Side-chain swaps in a minibinder against an ArdA protein

The target is an ArdA family antirestriction protein from Enterobacteriaceae.

Target sequence: MHTVTTPAVYVGTYHKYNCGSLAGQWLDVTDFDDEAEFYAACRALHADEAEPELMFQDNEGFPSDMASECHINWAFVEAFKSAEENHQAVVGGLYRRLRF

Starting binder sequence: SREALDRLVDEEFREMFHDGAAFEEALRRYAEVGKDAFFRELRERLLRRVRERVPLSAADRQHAERVMGKHFIRLYRDLEEELAARAR

In silico complex, binder last:
């Protein structure tokens, strides 16, 4: 589980925002296999709305131009996931050390 | 002005959470009553503090509540992270 550096967004809806509701949740965007899975999870959070208009009310772990209230640059998310996997594989050396 | 209202909301929120004892009490209450009840209570307390300083029109109240929501979303993250850290 990653804390402060992992890309995350607070997923609400414009309806709930305009009603003053805090209904929503922080989601770590790297927890999802792809963009479609992420958006499916977002809509499931707001299943009480027939056609939720998603609003990313806050974000963390994104460069300033890679997320907004209505957009996430998914290429950045995929690049982050690839860099994280490569870093773990290289730094860990786990396969060799386990054999030693 | 709206800018002055923003600063007042920010100031009152900061004063409510100025020290670690305030955060500890908030964490205890949050764990006791849950997200919805906790932030409903906090919104009412913060609105009361703001109204003691300036009169609020209906439009200004709505604006203040939106500004409060921004603070609450971040406080929510901080409370959840602390609970998770203590559960380990």
């Amino acid at each position: 589980m990653h804390t402060v550096t992992t890309p995350a967004v607070y997923v609400g809806t414009y309806h709930k925002y305009n009603c003053g509701s805090l209904a929503g949740q922080w989601l770590d965007v790297t927890d999802f296999d792809d963009e479609a899975e992420f958006y499916a999870a977002c809509r499931a959070l707001h299943a009480d709305e027939a056609e939720p208009e998603l609003m990313f009310q806050d974000n963390e772990g994104f460069p300033s131009d890679m997320a907004s209230e209505c957009h996430i640059n998914w290429a950045f998310v995929e690049a982050f996931k690839s860099a994280e996997e490569n870093h773990q594989a290289v730094v860990g050396g786990l396969y060799r050390r386990l054999r030693f | 002005s709206r800018e002055a209202l923003d600063r007042l909301v920010d100031e009152e929120f900061r004063e409510m959470f100025h020290d670690g004892a305030a955060f500890e009490e908030a964490l205890r209450r949050y764990a006791e009553v849950g997200k919805d009840a906790f932030f409903r209570e906090l919104r009412e307390r913060l609105l009361r503090r703001v109204r003691e300083r300036v009169p609020l029109s209906a439009a200004d109240r709505q604006h203040a509540e939106r500004v409060m929501g921004k603070h609450f979303i971040r406080l929510y993250r901080d409370l959840e992270e602390e609970l998770a850290a203590r559960a380990r």

Every structure and outcome here is a computational prediction, untested by experiment.

Trial 1. The first swap is Gly69Asn, in helix 4 of the binder. In simulations of the complex, this variant binds more favorably than the starting design. Glycine only grazes the target's Leu22, whereas asparagine rests against both Leu22 and Tyr17, so the added side chain probably fills space that was left empty. The variant becomes the template, the best design so far and the base for the next swap.

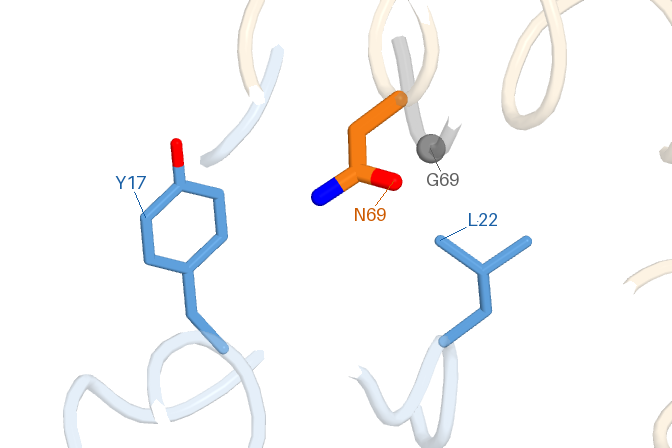
Gly69Asn, with the old residue in gray, the new side chain in orange and the target's Tyr17 and Leu22 in blue. Only one of the repeated predictions is pictured each time, with dashes for its possible hydrogen bonds; a bond that most other predictions lack is treated as absent in the text.

Trial 2. Relative to the template, Phe39Trp in helix 3 is predicted to make a poorer binder. Phe39 lies against the target's Leu22, a nonpolar pairing, while the tryptophan variant cannot be placed reliably. The larger ring may not fit, though there are no new contacts to confirm that. Phe39 stays.

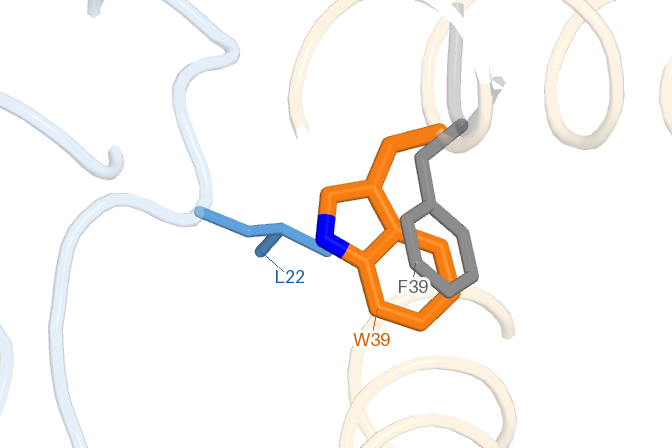
Phe39Trp beside the target's Leu22.

Trial 3. Predicted affinity for Arg66Met, in helix 4, stays about the same. Arginine leans on the target's Tyr17, hydrogen bonds to it and forms a salt bridge with the target's Glu69. Methionine keeps only the packing against Tyr17, which suggests that the polar contacts add little here, perhaps because water satisfies those groups nearly as well. The template keeps Arg66.

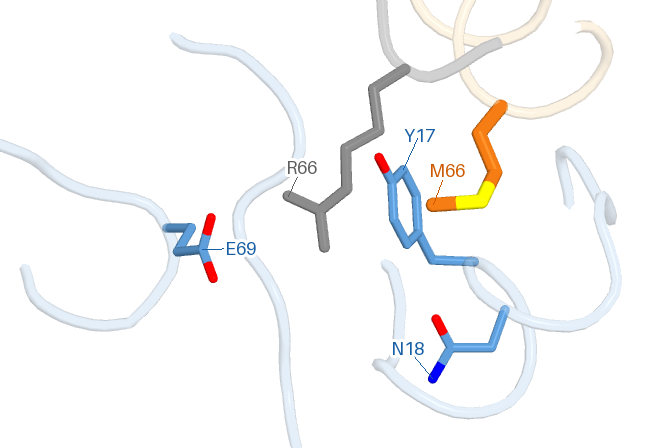
Arg66Met with the target's Tyr17, Asn18 and Glu69.

Trial 4. With Arg77Ile, farther along helix 4, the design binds far less favorably than the template in simulations. Arginine does two jobs, lying against the target's Trp26 and pairing its positive charge with Glu60. Short, branched and uncharged, isoleucine cannot make that salt bridge, a plausible reason why the variant has no dependable binding position. The swap is dropped.

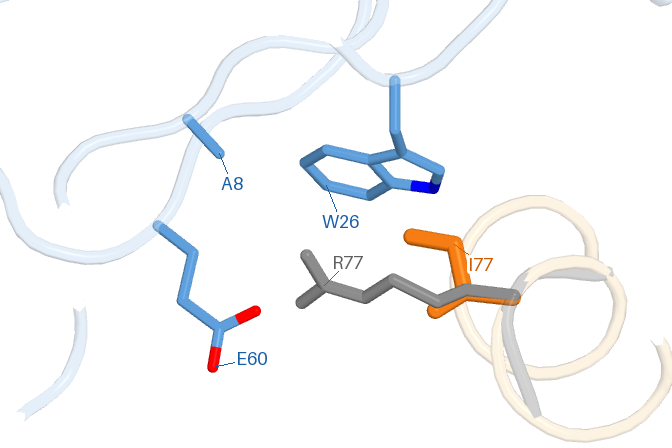
Arg77Ile overlaid on the template's pose, with the target's Ala8, Trp26 and Glu60.

Trial 5. Tyr76Phe, also in helix 4, is predicted to give a binder roughly equivalent to the template. Tyrosine sits against the target's Tyr10 and Gln25 and hydrogen bonds to Gln25. Phenylalanine gives up that bond but still touches both residues, along with Trp26. The ring therefore seems to matter more than its hydroxyl. With nothing gained, Tyr76 remains.

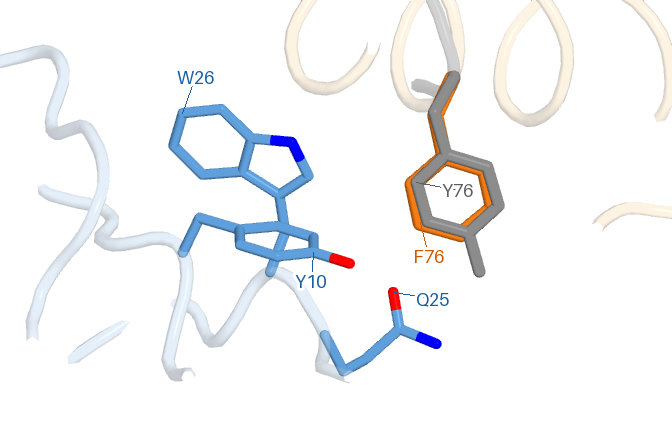
Tyr76Phe among the target's Tyr10, Gln25 and Trp26.

Trial 6. Arg66Gln, Ile73Leu and Tyr76Arg enter helix 4 together, and predicted affinity falls sharply. In the template, Arg66 engages the target's Tyr17 and Glu69, and Tyr76 meets its Tyr10 and Gln25. Ile73 nestles among the target's Tyr10, Trp26 and Gln57, with a backbone hydrogen bond to Trp26. The variant's placement is uncertain. Reshaping one side chain and replacing a ring with a charge could spoil the fit to this aromatic patch, but no single swap can be blamed. None is kept.

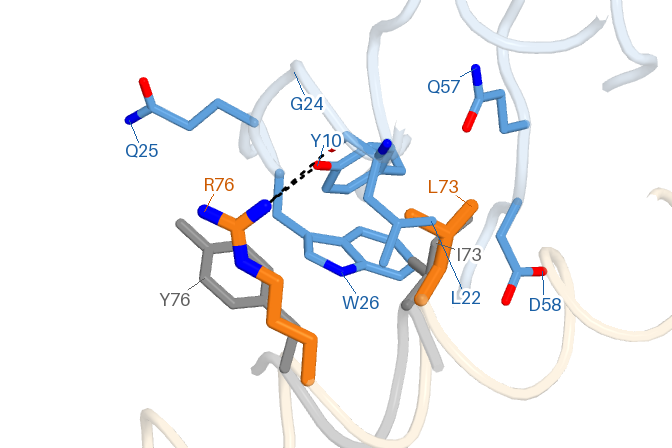
Ile73Leu and Tyr76Arg with target residues including Tyr10, Gln25, Trp26 and Gln57.

Trial 7. In simulations, a variant combining Asn69Thr, Ile73Leu and Tyr76His in helix 4 binds far less favorably than the template. The old side chains cover the target's Tyr17 and Leu22 and the patch around Tyr10, Gln25 and Trp26; the new ones cannot be located with confidence. Ile73Leu is shared with the previous trial, which makes it a suspect, but both trials also replace Tyr76. The template is unchanged.

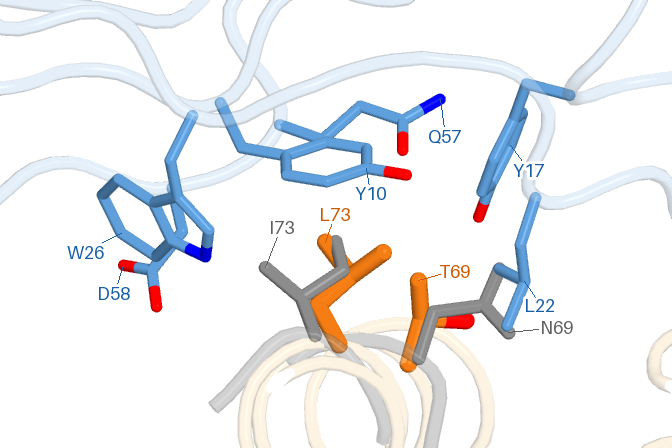
Ile73Leu and Asn69Thr with target residues including Tyr10, Tyr17, Leu22 and Trp26.

Trial 8. Arg43Met in helix 3, together with Phe72Tyr and Arg77Met in helix 4, is predicted to make a much poorer binder. Beforehand, Arg43 just brushes the target's Gly20 and Leu22, Phe72 presses on Leu22, and Arg77 contacts the target's Trp26 and Glu60. Afterward, no trustworthy arrangement emerges. Losing the charge at position 77 echoes trial 4, although a new hydroxyl near the nonpolar Leu22 could also be costly. The effects cannot be separated, and all three swaps are discarded.

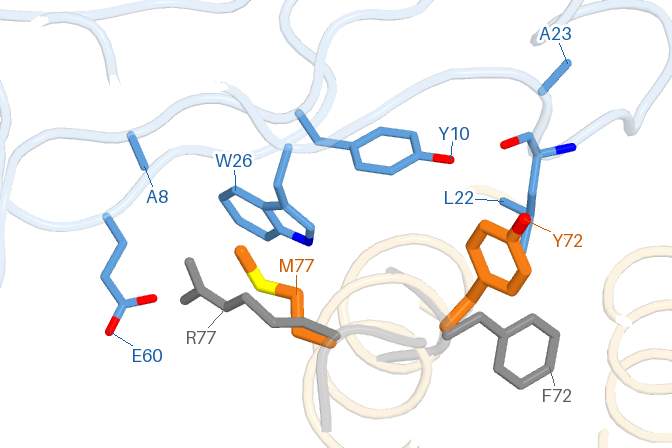
Arg77Met and Phe72Tyr overlaid on the template's pose, with target residues including Leu22, Trp26 and Glu60.

Trial 9. Predicted affinity for Arg77Lys goes up. Lysine preserves the contact with the target's Trp26 and the salt bridge to Glu60, and also packs against Glu60. Its neighbors adjust too: the binder's Arg74 and Tyr76 now touch Trp26, and Asn69 hydrogen bonds to the backbone of the target's Gly20. In exchange, the target's Tyr17 loses its hydrogen bond from Arg66 and its packing with Asn69. In this template, a shorter side chain with the same charge may let helix 4 settle more snugly around Trp26. Lys77 is carried forward.

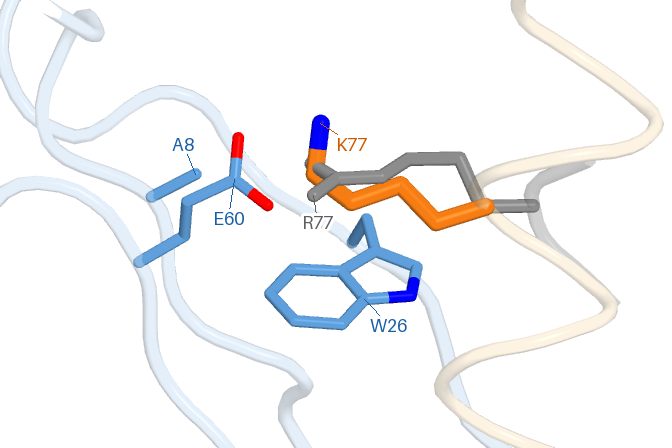
Arg77Lys with the target's Ala8, Trp26 and Glu60.

Trial 10. In the simulated complex, the Lys77Tyr variant binds far less favorably than the new template. A ring might look like a natural partner for the target's Trp26, but tyrosine is bulky and cannot replace lysine's salt bridge to Glu60. The variant finds no convincing seat on the target, so the loss may reflect charge, shape or both. The swap is rejected.

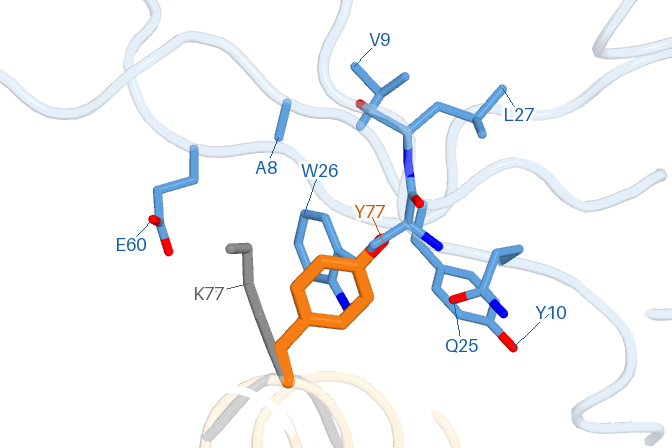
Lys77Tyr overlaid on the template's pose, with target residues including Tyr10, Trp26 and Glu60.

Trial 11. Lys35Glu and Phe39Leu in helix 3, plus Tyr76His in helix 4, are predicted to make a far poorer binder than the template. Lys35 hydrogen bonds to the target's Tyr10 and the backbone of Gly24, and joins Phe39 against Leu22. Tyr76 covers the target's Tyr10, Gln25 and Trp26. Glutamate cannot donate hydrogen bonds as lysine does, and the other replacements offer less nonpolar surface. Any of these could matter, and the modelled complex is too uncertain to say which. None is adopted.

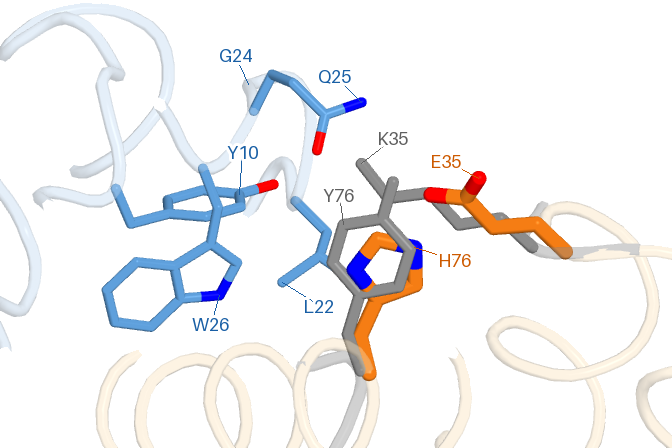
Lys35Glu and Tyr76His overlaid on the template's pose, with the target's Tyr10, Leu22, Gly24, Gln25 and Trp26.

Trial 12. With Glu65Lys, Val67Thr and Glu81Arg, all in helix 4, predicted affinity rises. Glu81 holds a negative charge close to the target's Glu60, and arginine turns that likely repulsion into a salt bridge. Position 65 goes from no steady contact to a light touch on the target's Gly20, while position 67 has no lasting contact either way. The binder's Ile73 also gains packing with the target's Asp58. Glu81Arg is the most plausible contributor, though it is not tested alone. All three swaps enter the template.

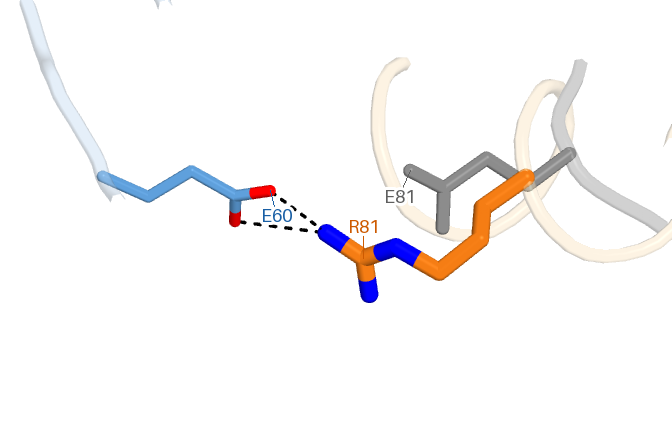
Glu81Arg beside the target's Glu60.

Trial 13. In simulations, the Asn69Phe variant binds far less favorably than the template. By now Asn69 hydrogen bonds to the backbone of the target's Gly20 and Ser21 while resting on Leu22. Phenylalanine spreads across the target's Tyr17, Ser21, Leu22 and Gln57, and the binder's Lys35 and Arg43 even gain hydrogen bonds to the backbone of Leu22 and Gly20, respectively. Those additions apparently cannot make up for a compact polar side chain bonded to the loop. Asn69 stays.

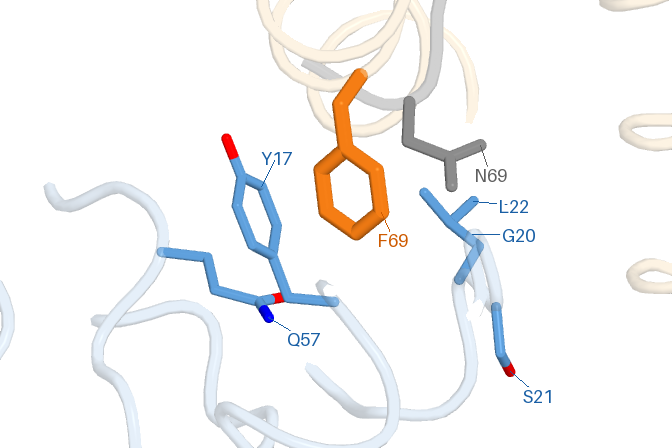
Asn69Phe with the target's Tyr17, Gly20, Ser21, Leu22 and Gln57.

Trial 14. Lys77Arg, which restores the starting residue, is predicted to make a better binder than the template. In the current template, Lys77 touches the target's Trp26 and Glu60 but no longer forms a salt bridge. Arginine keeps that packing and pairs with both Asp28 and Glu60 of the target. The reversal of trial 9 probably reflects the swaps from trial 12: with Arg81 also engaging Glu60, arginine's longer reach toward Asp28 may now pay off. Arg77 returns to the template.

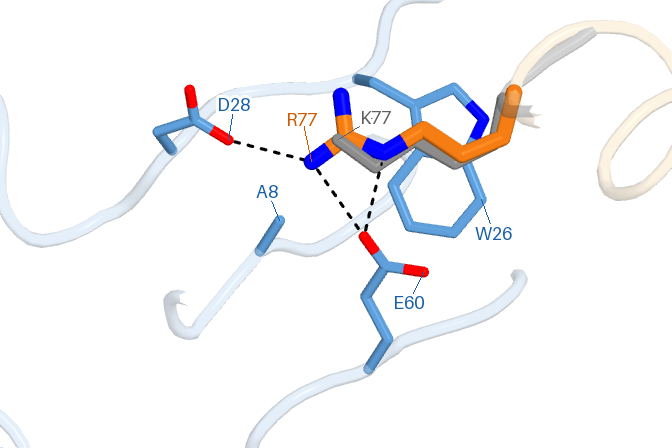
Lys77Arg with the target's Ala8, Trp26, Asp28 and Glu60.

Trial 15. Predicted affinity for Arg77Leu goes down. Leucine still lies against the target's Trp26 and Glu60, but the salt bridges to Asp28 and Glu60 disappear, and the binder's Arg74 loses contact with Trp26. Packing alone appears to do only part of the job at this acidic site. The template keeps Arg77.

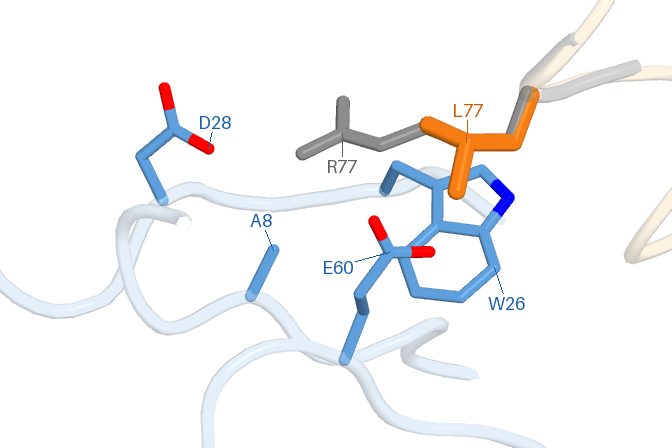
Arg77Leu with the target's Ala8, Trp26, Asp28 and Glu60.

Trial 16. With Gln62Glu, early in helix 4, the design binds about as favorably as the template in simulations. Glutamine hydrogen bonds to the backbone of the target's Cys19, whereas glutamate only skims that residue. This bond seems to contribute little, and Gln62 is retained.

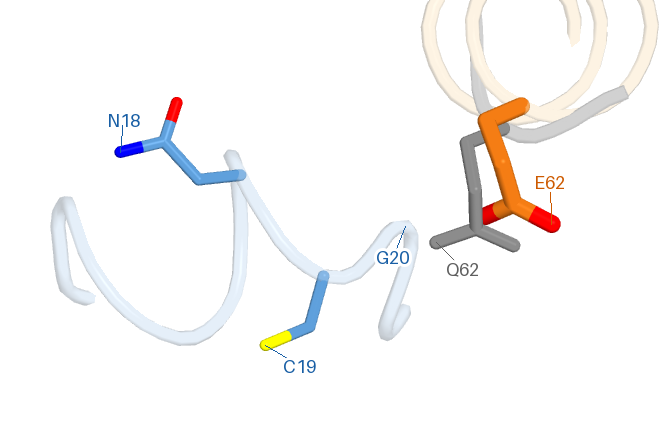
Gln62Glu with the target's Asn18, Cys19 and Gly20.

The best design overall is the template from trial 14. It differs from the start by Glu65Lys, Val67Thr, Gly69Asn and Glu81Arg, and is predicted to bind far more favorably, with a confidently modelled interface.

Final binder sequence: SREALDRLVDEEFREMFHDGAAFEEALRRYAEVGKDAFFRELRERLLRRVRERVPLSAADRQHAKRTMNKHFIRLYRDLERELAARAR

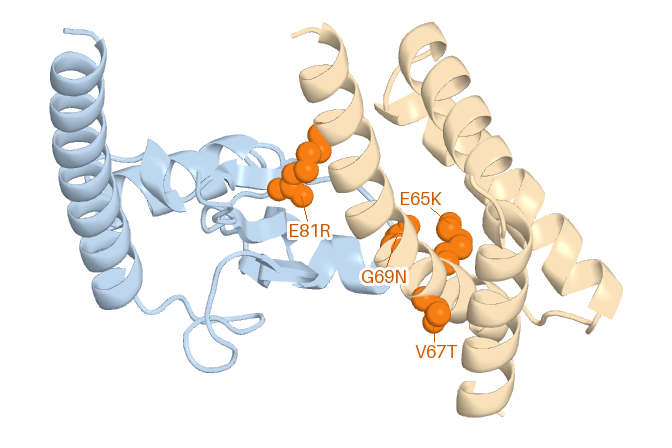
The final complex, with the target in pale blue, the binder in pale orange and the side chains that differ from the start as orange spheres.

The predictions favor a binder that brings positive charge to the target's acidic strand residues, Asp28, Asp58 and Glu60. The binder's Arg74, Arg77 and Arg81 supply it. The evidence is strongest at position 77, which favors a long, positive side chain that can also lie against the target's Trp26. Whether lysine or arginine does better depends on the surrounding sequence, so a swap is worth revisiting after its neighbors change.

In the middle of the modelled interface, the binder's Ile73 and Tyr76 cover the target's Tyr10 and Trp26, and phenylalanine serves about equally well at position 76. The binder's Phe39 and Phe72 provide nonpolar contact with the target's Leu22, while Lys35 hydrogen bonds to the target's Tyr10 and Gly24. At binder position 69, the predictions prefer asparagine, compact and able to bond to the target's loop backbone, over glycine or phenylalanine. Binder positions 62 and 66 look more forgiving.

The predictions argue against uncharged residues at binder position 77, tryptophan at 39 and a bulky ring at 69. Less certainly, because those swaps come only in combination, they also discourage a negative charge at 35 or 81 and replacing Ile73 and Tyr76 together.